Substitutions in a nanobody designed against ferrous iron transport protein A

The target was ferrous iron transport protein A from Lachnospiraceae, with this sequence: MESLSNARRGETCTIKWMFGSPVHLAWMDELHMRPGSQVTVIQNTMGSLIVGVDGRRLAVSRDAADQIKY

The starting nanobody, numbered sequentially along its chain, was: QVQLVESGGGLAKPGGSLRLSCVATGTTRSINQMGWYRQAPGKDRELVAEIGSGGSTKYADSVKGRFTISRDDAKNAVYLQMSDLKSEDTAVYYCNIDIAFSSGGWVFAVDYWGQGTRVTVSS

Backbone model:
């Protein structure tokens, strides 16, 4: 099990777990990031990731990506 | 579910004008950036104009002085006033918005796209 923040560009990850406050978890659900969701890493930089989720592009801060496990 | 509804496209003659409108529904969140992109047949999608929440604007060089972007935050709408239209402006025009979620050091930012409205400029 690995954090999304460590995924490489081009990798498709299936989310297993997400940790966070109820507010943060509700945001992820609104953005279609749930256990079982497929996330494709488009770009991984020091401060953030750009990912593809459900046909949309999403910028995710590294702090948030650290708590998304696949 | 966030949805973008574009309108105002159609057929125009060179030198004519059109006004594109795009309304975002399905969100109560503040919209950060709003913009218009276009794609002509056989070409890559390109930025036409964008406008930030503070009103700052950016235009492609090919449309400066002819197109004006504006937004109405009460309606979650963005507009593109197109004047002095040229055949080179023929394309499908796409509305784009971005929404940011921020708290406790966590940031998510997502963009949404419309389905496109066709603009054809021909004599």
């Amino acid at each position: 099990m690995e954090s999304l923040s460590n995924a490489r560009r081009g990798e498709t990850c299936t989310i297993k777990w997400m940790f966070g406050s109820p507010v943060h978890l509700a945001w992820m659900d609104e953005l279609h990031m749930r256990p079982g969701s497929q996330v494709t890493v488009i770009q991984n930089t020091m401060g953030s990731l750009i990912v593809g989720v459900d046909g949309r592009r999403l910028a995710v801060s590294r702090d948030a990506a650290d708590q998304i496990k696949y | 579910q966030v949805q973008l509804v574009e309108s105002g496209g159609g057929l125009a003659k060179p030198g004519g004008s059109l006004r594109l409108s795009c309304v975002a529904t399905g969100t109560t969140r503040s919209i950060n950036q709003m913009g218009w992109y276009r794609q002509a047949p056989g070409k890559d999608r390109e930025l036409v104009a964008e406008i930030g929440s503070g009103g700052s604007t950016k235009y492609a060089d090919s449309v400066k002085g002819r197109f004006t972007i504006s937004r109405d935050d009460a309606k979650n709408a963005v507009y593109l006033q197109m004047s002095d239209l040229k055949s080179e402006d023929t394309a499908v025009y796409y509305c784009n918005i971005d929404i940011a979620f921020s708290s406790g050091g966590w940031v998510f930012a997502v963009d949404y796209w419309g389905q496109g409205t066709r603009v054809t400029v021909s004599s």

Every structure and effect described here came from computational prediction, and no binding was measured.

The first variant changed the nanobody's arginine 29 to lysine in CDR1, and valine 107 to lysine, phenylalanine 108 to glutamate and aspartate 111 to isoleucine in CDR3. The starting design had no dependable placement on the target, so the old residues had no known partners. This variant was predicted to bind more weakly. It also lacked a clear position, leaving no contacts to explain the decline.

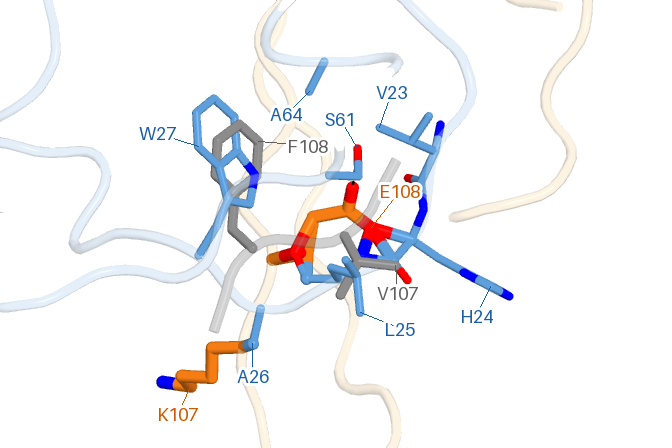
Phenylalanine 108 to glutamate and valine 107 to lysine near target His24, Trp27 and Ser61, with old side chains in gray, new ones in orange and target residues in blue. The close-ups each come from a single predicted structure, whose polar contacts are dashed; the text goes by what most predictions agree on, which may be fewer bonds.

Next came phenylalanine 108 to tryptophan alone, enlarging an aromatic residue whose neighbors were unknown. The modelled interaction got weaker. The nanobody's position was still uncertain, so the larger ring could not be tied to any particular clash.

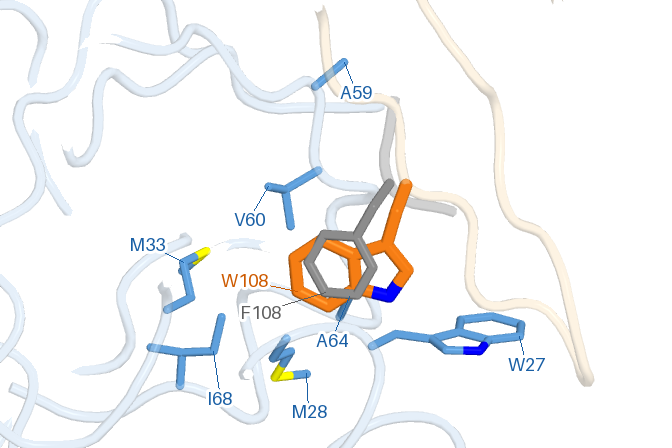
Phenylalanine 108 to tryptophan, with target Trp27, Met28, Val60 and Ala64.

Another variant rearranged the aromatic residues of CDR3: phenylalanine 101 to arginine, tryptophan 106 to tyrosine, valine 107 to phenylalanine and alanine 109 to phenylalanine. None of the old residues had an established contact. The combination was predicted to impair binding, and with no credible complex to inspect, the cause stayed open.

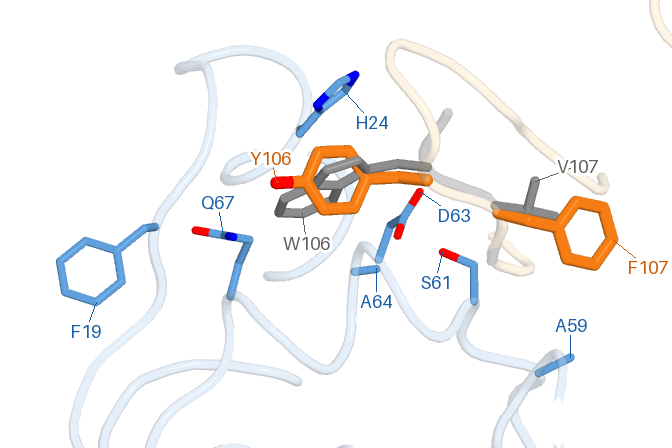
Tryptophan 106 to tyrosine and valine 107 to phenylalanine, with target His24, Ser61, Ala64 and Gln67.

Serine 102 to arginine, serine 103 to alanine, aspartate 111 to leucine and tyrosine 112 to phenylalanine followed, again at CDR3 positions without known partners. These substitutions were expected to hurt. No definite interface emerged to say why, and the starting design remained the parent sequence.

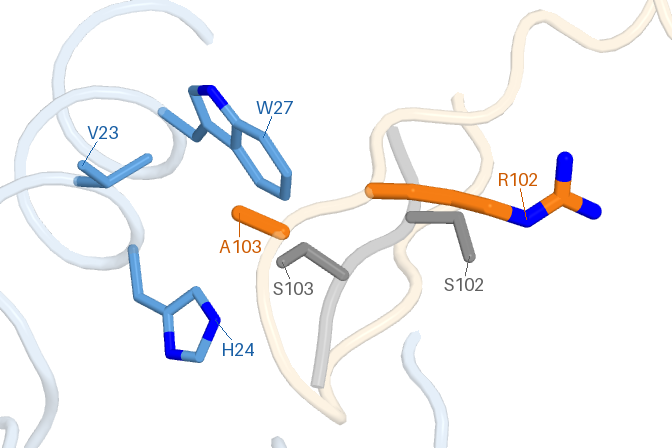
Serine 103 to alanine and serine 102 to arginine, with target Val23, His24 and Trp27.

The next variant combined tryptophan 106 to phenylalanine, phenylalanine 108 to isoleucine, alanine 109 to isoleucine and aspartate 111 to glutamate, in the same unplaced loop. It was predicted to bind far more tightly, and it became the parent sequence.

Now there was an interface to read. The nanobody's Phe106 lay against the target's helical residues His24, Trp27, Met28, Ala64 and Gln67, while its Ile108 nestled among target Leu31, Leu58, Val60 and Ala64. Ile109 and Glu111 formed backbone-to-backbone hydrogen bonds with Ala59 and Arg57 of a target strand. CDR3 thus seemed to pair with that strand as in a beta sheet, with hydrophobic side chains anchoring it alongside. Smaller residues at 106 and 108 may have fitted better, and isoleucine generally favors an extended backbone, but no single substitution could be given the credit.

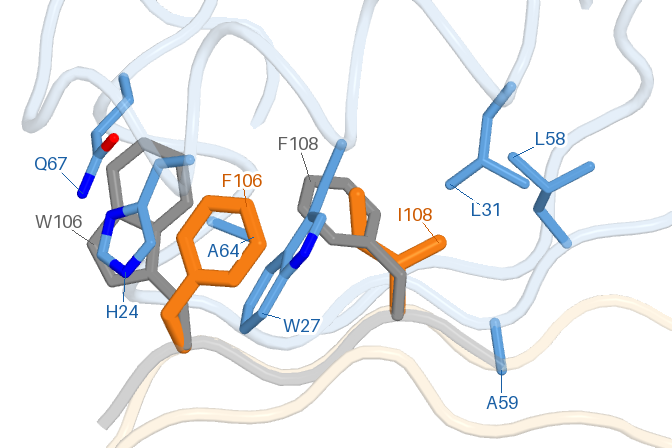
Tryptophan 106 to phenylalanine and phenylalanine 108 to isoleucine, with target His24, Trp27, Leu31, Leu58 and Ala64.

Glycine 105 to isoleucine added a side chain to a CDR3 residue that had met the target through a backbone hydrogen bond to Ser61. Predicted binding was essentially unchanged, so glycine stayed. Ile105 kept that bond and also touched target Asp63. There was evidently room here, but a hydrocarbon probably had little to offer a charged carboxylate.

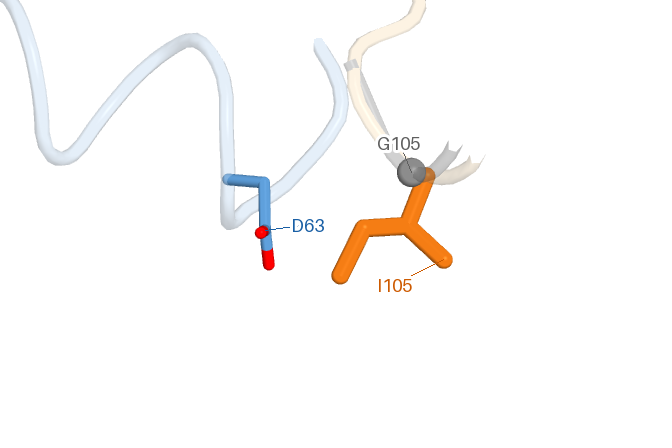
Glycine 105 to isoleucine, beside target Asp63.

Serine 102 to tryptophan and serine 103 to arginine were then tried together. Ser102 had only grazed the target's Trp27, and Ser103 had rested against it. The modelled interaction got much weaker. Trp102 still only grazed that ring and Arg103 still rested on it, so the contacts did not account for the loss. Two bulky residues may have strained the loop without gaining any partners.

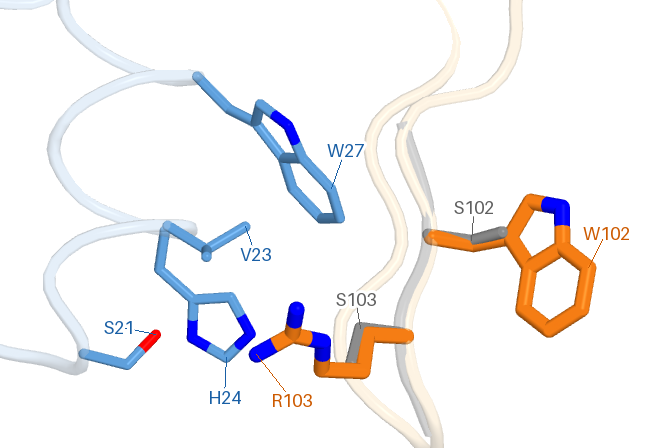
Serine 103 to arginine and serine 102 to tryptophan, with target Val23, His24 and Trp27.

The following variant carried serine 102 to alanine, valine 107 to leucine, isoleucine 108 to leucine and tyrosine 112 to asparagine. In the parent sequence, Ser102 brushed target Trp27, Val107 hydrogen bonded through its backbone to Ser61, Ile108 sat in the hydrophobic patch around Leu58, and Tyr112 leaned on Arg56. This variant was predicted to bind worse.

The contacts at 102 and 107 survived. Leu108, however, kept target Leu31 and Val60 while losing Leu58 and Ala64, and Asn112 made no lasting contact. Leucine branches one carbon farther out than isoleucine and may have filled the patch less well, although the loss at 112 could equally have been responsible.

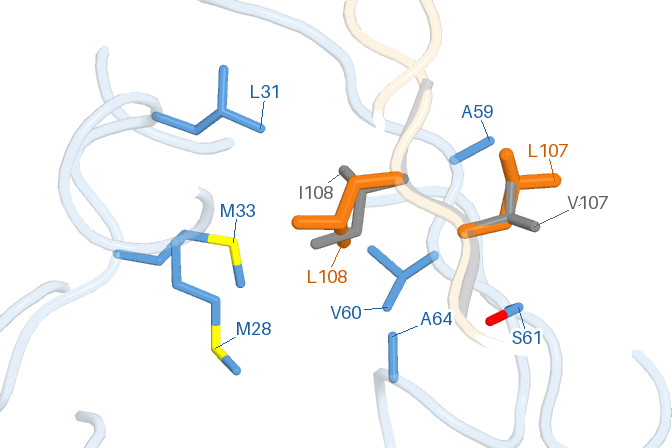
Isoleucine 108 to leucine and valine 107 to leucine, with target Leu31, Val60, Ser61 and Ala64.

Glycine 105 to threonine returned to the residue whose backbone bonded to target Ser61. This substitution was predicted to improve binding and was carried forward. Thr105 preserved the backbone bond, touched target Asp63 and also hydrogen bonded to it. The comparison with isoleucine was instructive: both side chains are beta-branched and both reached Asp63, but only threonine has a hydroxyl. That polar group was the likely source of the gain.

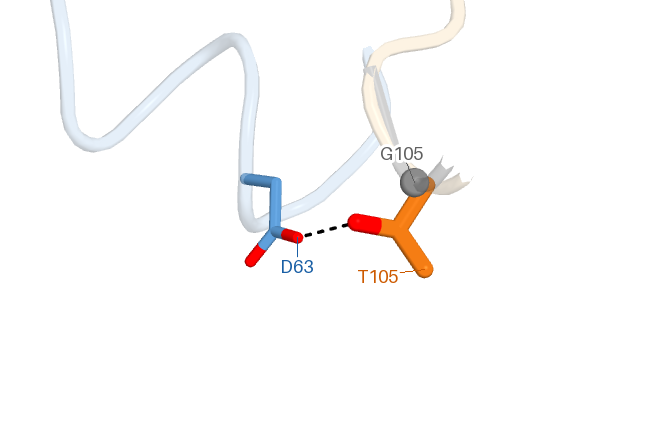
Glycine 105 to threonine, beside target Asp63.

Tyrosine 112 to arginine replaced the ring that lay against the target's Arg56. The variant was predicted to bind more weakly. Arg112 still reached Arg56, but it brought one positive charge close to another. Repulsion probably contributed, along with the loss of an aromatic face, which is a good partner for a guanidinium group.

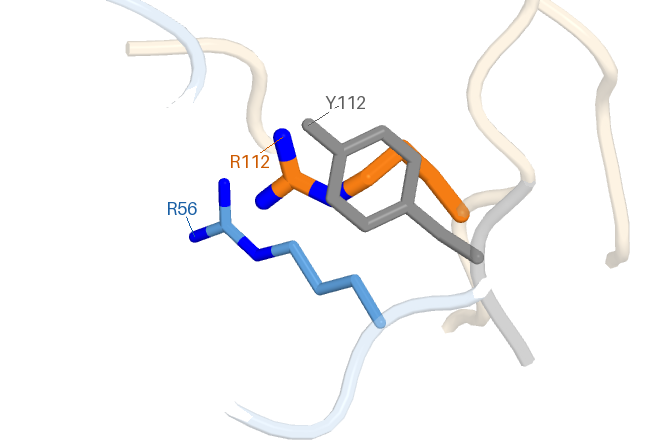
Tyrosine 112 to arginine, beside target Arg56.

Valine 110 to alanine trimmed a CDR3 side chain that had pressed against target Leu31, Arg56 and Leu58. The modelled interaction got stronger, and Ala110 joined the parent sequence. Alanine made only light contact with those residues and with Arg57, yet next door the nanobody's Glu111 gained a backbone hydrogen bond to target Arg56. Valine may have been holding the loop slightly away from the strand, so that giving up some side-chain contact let the backbone settle.

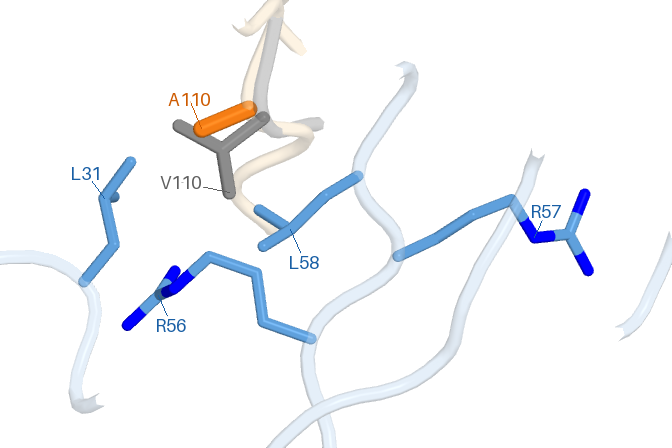
Valine 110 to alanine, with target Leu31, Arg56, Arg57 and Leu58.

In CDR1, threonine 28 to aspartate was paired with arginine 29 to histidine. Thr28 had no persistent contact, while Arg29 lay on target Trp27 and formed a salt bridge with Glu30. The variant was predicted to bind better, and both substitutions were kept. His29 stayed on Trp27 without the salt bridge, and Asp28 found no steady partner, so the contacts did not explain the gain. An exposed salt bridge can be worth little in water, and this one appeared dispensable, but the effects of the two substitutions could not be separated.

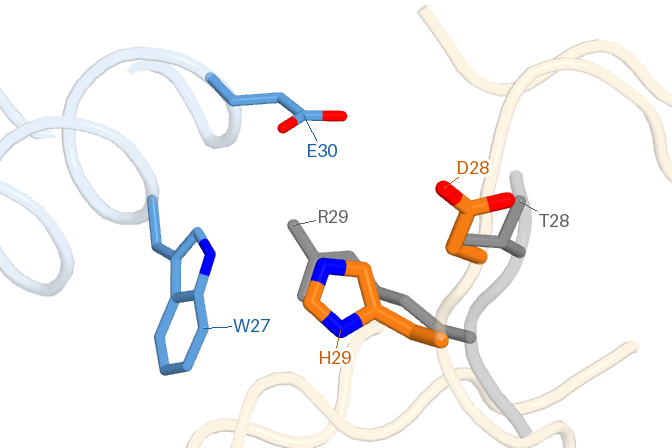
Arginine 29 to histidine and threonine 28 to aspartate, with target Trp27 and Glu30.

Tyrosine 112 to isoleucine put an aliphatic side chain where the ring had met target Arg56. It was expected to hurt. Ile112 still touched Arg56, but the backbone hydrogen bond from the nanobody's Glu111 to that arginine disappeared. Hydrophobic contact alone was apparently insufficient, and the flat ring may have held Arg56 in a useful position.

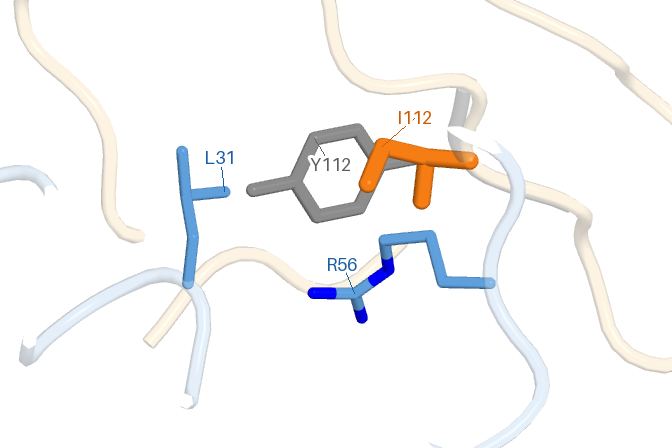
Tyrosine 112 to isoleucine, with target Leu31 and Arg56.

Tyrosine 112 to serine offered a hydroxyl without the ring at the same contact with target Arg56. Binding was predicted to be worse. Ser112 had no sustained contact with the target, and Glu111 again lost its bond to Arg56. Taken with the arginine and isoleucine variants, this suggested that the aromatic ring was what mattered, so tyrosine stayed.

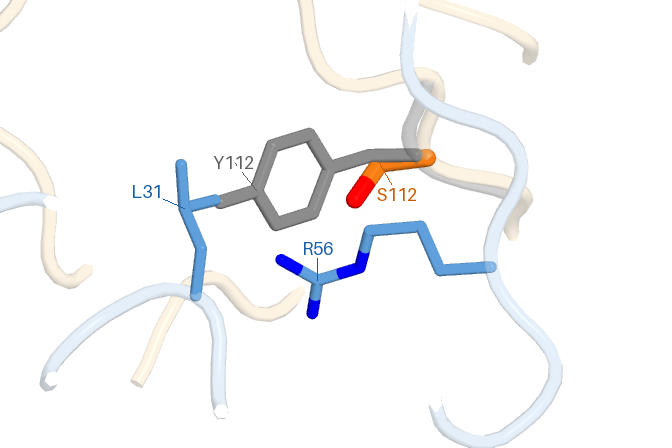
Tyrosine 112 to serine, with target Leu31 and Arg56.

Isoleucine 109 to valine shortened a residue whose backbone paired with that of target Ala59. The modelled interaction was about as strong as before, and the parent sequence was retained. Val109 made the same hydrogen bond. Both residues suit a strand, and the extra carbon of isoleucine seemed to add little.

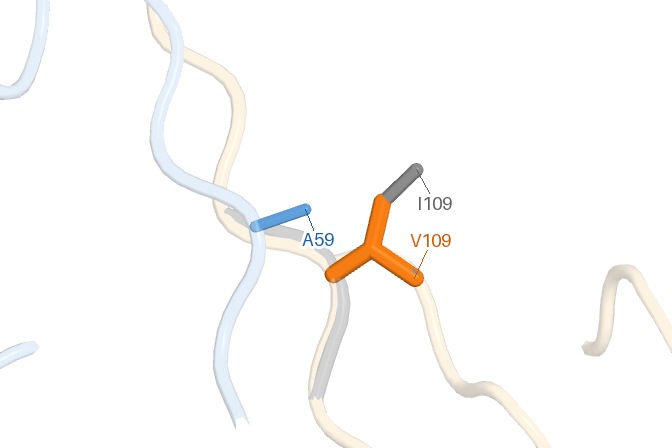
Isoleucine 109 to valine, beside target Ala59.

Phenylalanine 101 to tyrosine came together with serine 103 to isoleucine. Phe101 had covered target Trp27, Glu30 and Leu31, and Ser103 had touched Trp27. Predicted binding hardly moved, and neither substitution was adopted. Both new residues kept the old contacts, and Tyr101 added a hydrogen bond to Glu30. That bond may merely have replaced bonds to water, or the two substitutions may have offset each other.

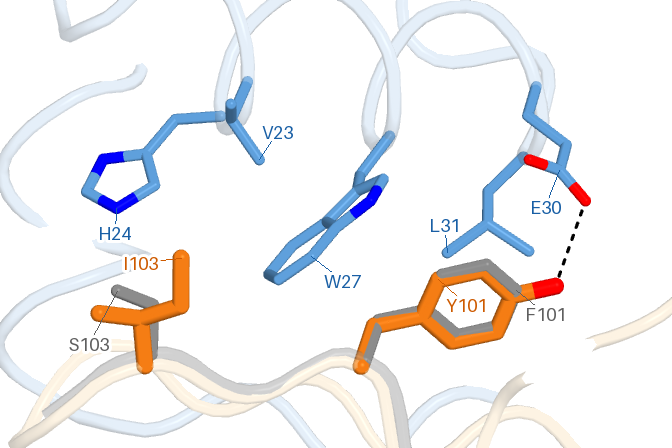
Phenylalanine 101 to tyrosine and serine 103 to isoleucine, with target Trp27, Glu30 and Leu31.

Another variant combined histidine 29 to asparagine, serine 103 to glycine, valine 107 to alanine and isoleucine 109 to glycine. His29 and Ser103 had rested on target Trp27, while Val107 and Ile109 had made backbone bonds to Ser61 and Ala59. This variant was predicted to bind much more weakly.

The backbone bonds persisted, but Asn29 only skimmed Trp27, Gly103 only skimmed His24 and Trp27, and the nanobody's Glu111 no longer lay against target Arg57. Thinner coverage of Trp27 was one plausible cause. Another was flexibility, since glycines make a loop more costly to hold in one shape. The blame could not be assigned to one position.

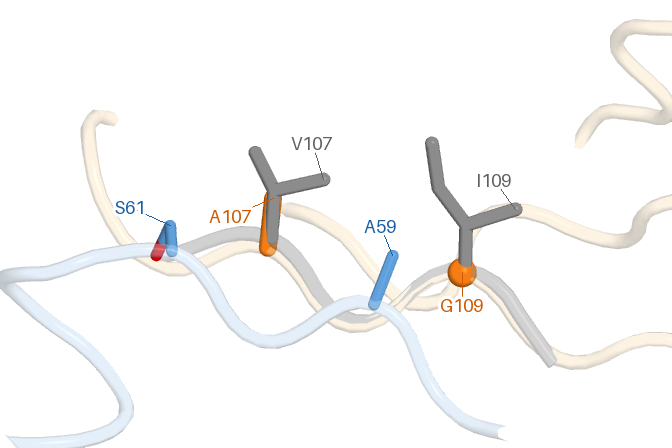
Valine 107 to alanine and isoleucine 109 to glycine, with target Ala59 and Ser61.

Valine 107 to arginine placed a long, charged side chain on a residue that bonded to target Ser61 through its backbone. It was expected to make little difference, and valine was kept. Arg107 made the same bonds and nothing new. Leucine and alanine had preserved them too, which suggested that the target mainly recognized the backbone here.

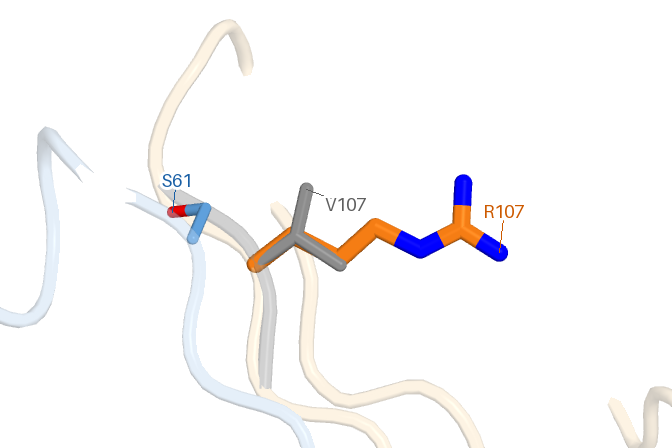
Valine 107 to arginine, beside target Ser61.

Phenylalanine 106 to methionine exchanged a ring for a flexible chain amid target His24, Trp27, Met28, Ala64 and Gln67. This was predicted to impair binding. Met106 kept His24, Ala64 and Gln67 and picked up Asp63, but it lost Trp27 and Met28. The narrower side chain probably could not span the site as the phenyl ring had.

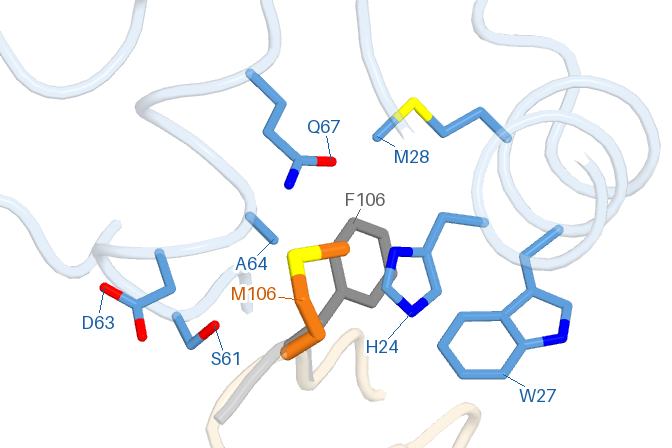
Phenylalanine 106 to methionine, with target His24, Trp27, Met28, Asp63, Ala64 and Gln67.

The best design overall was therefore the parent sequence reached with the paired CDR1 substitutions. It differed from the start by Asp28, His29, Thr105, Phe106, Ile108, Ile109, Ala110 and Glu111, had a confidently modelled interface, and was predicted to bind far better. Its sequence was: QVQLVESGGGLAKPGGSLRLSCVATGTDHSINQMGWYRQAPGKDRELVAEIGSGGSTKYADSVKGRFTISRDDAKNAVYLQMSDLKSEDTAVYYCNIDIAFSSGTFVIIAEYWGQGTRVTVSS

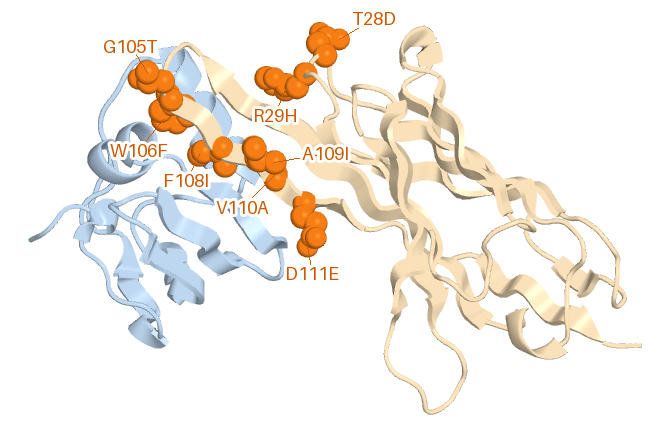
The final complex, with the target in pale blue, the nanobody in pale orange and the side chains that differ from the start as orange spheres.

What did this target want from a binder? The predictions favored a CDR3 running along the target's strand, with the backbones of nanobody residues 107, 109 and 111 bonded to Ser61, Ala59, and Arg57 and Arg56. Position 107 accepted valine or arginine, and 109 accepted isoleucine or valine. The favored hydrophobic anchors were phenylalanine at 106, against the target's helical surface around His24, Trp27 and Met28, and isoleucine at 108, against Leu31, Leu58 and Val60.

Around that core, the predictions favored threonine's hydroxyl at 105 for target Asp63, a small alanine at 110, and tyrosine's ring at 112 for target Arg56. The nanobody's His29, Ser103 and aromatic residue 101 covered target Trp27. The predictions argued against methionine at 106 and against a positive or nonaromatic residue at 112. From combined substitutions, and so less certainly, they also argued against leucine at 108, bulky residues at both 102 and 103, and trimming several contact residues at once to glycine or other small side chains.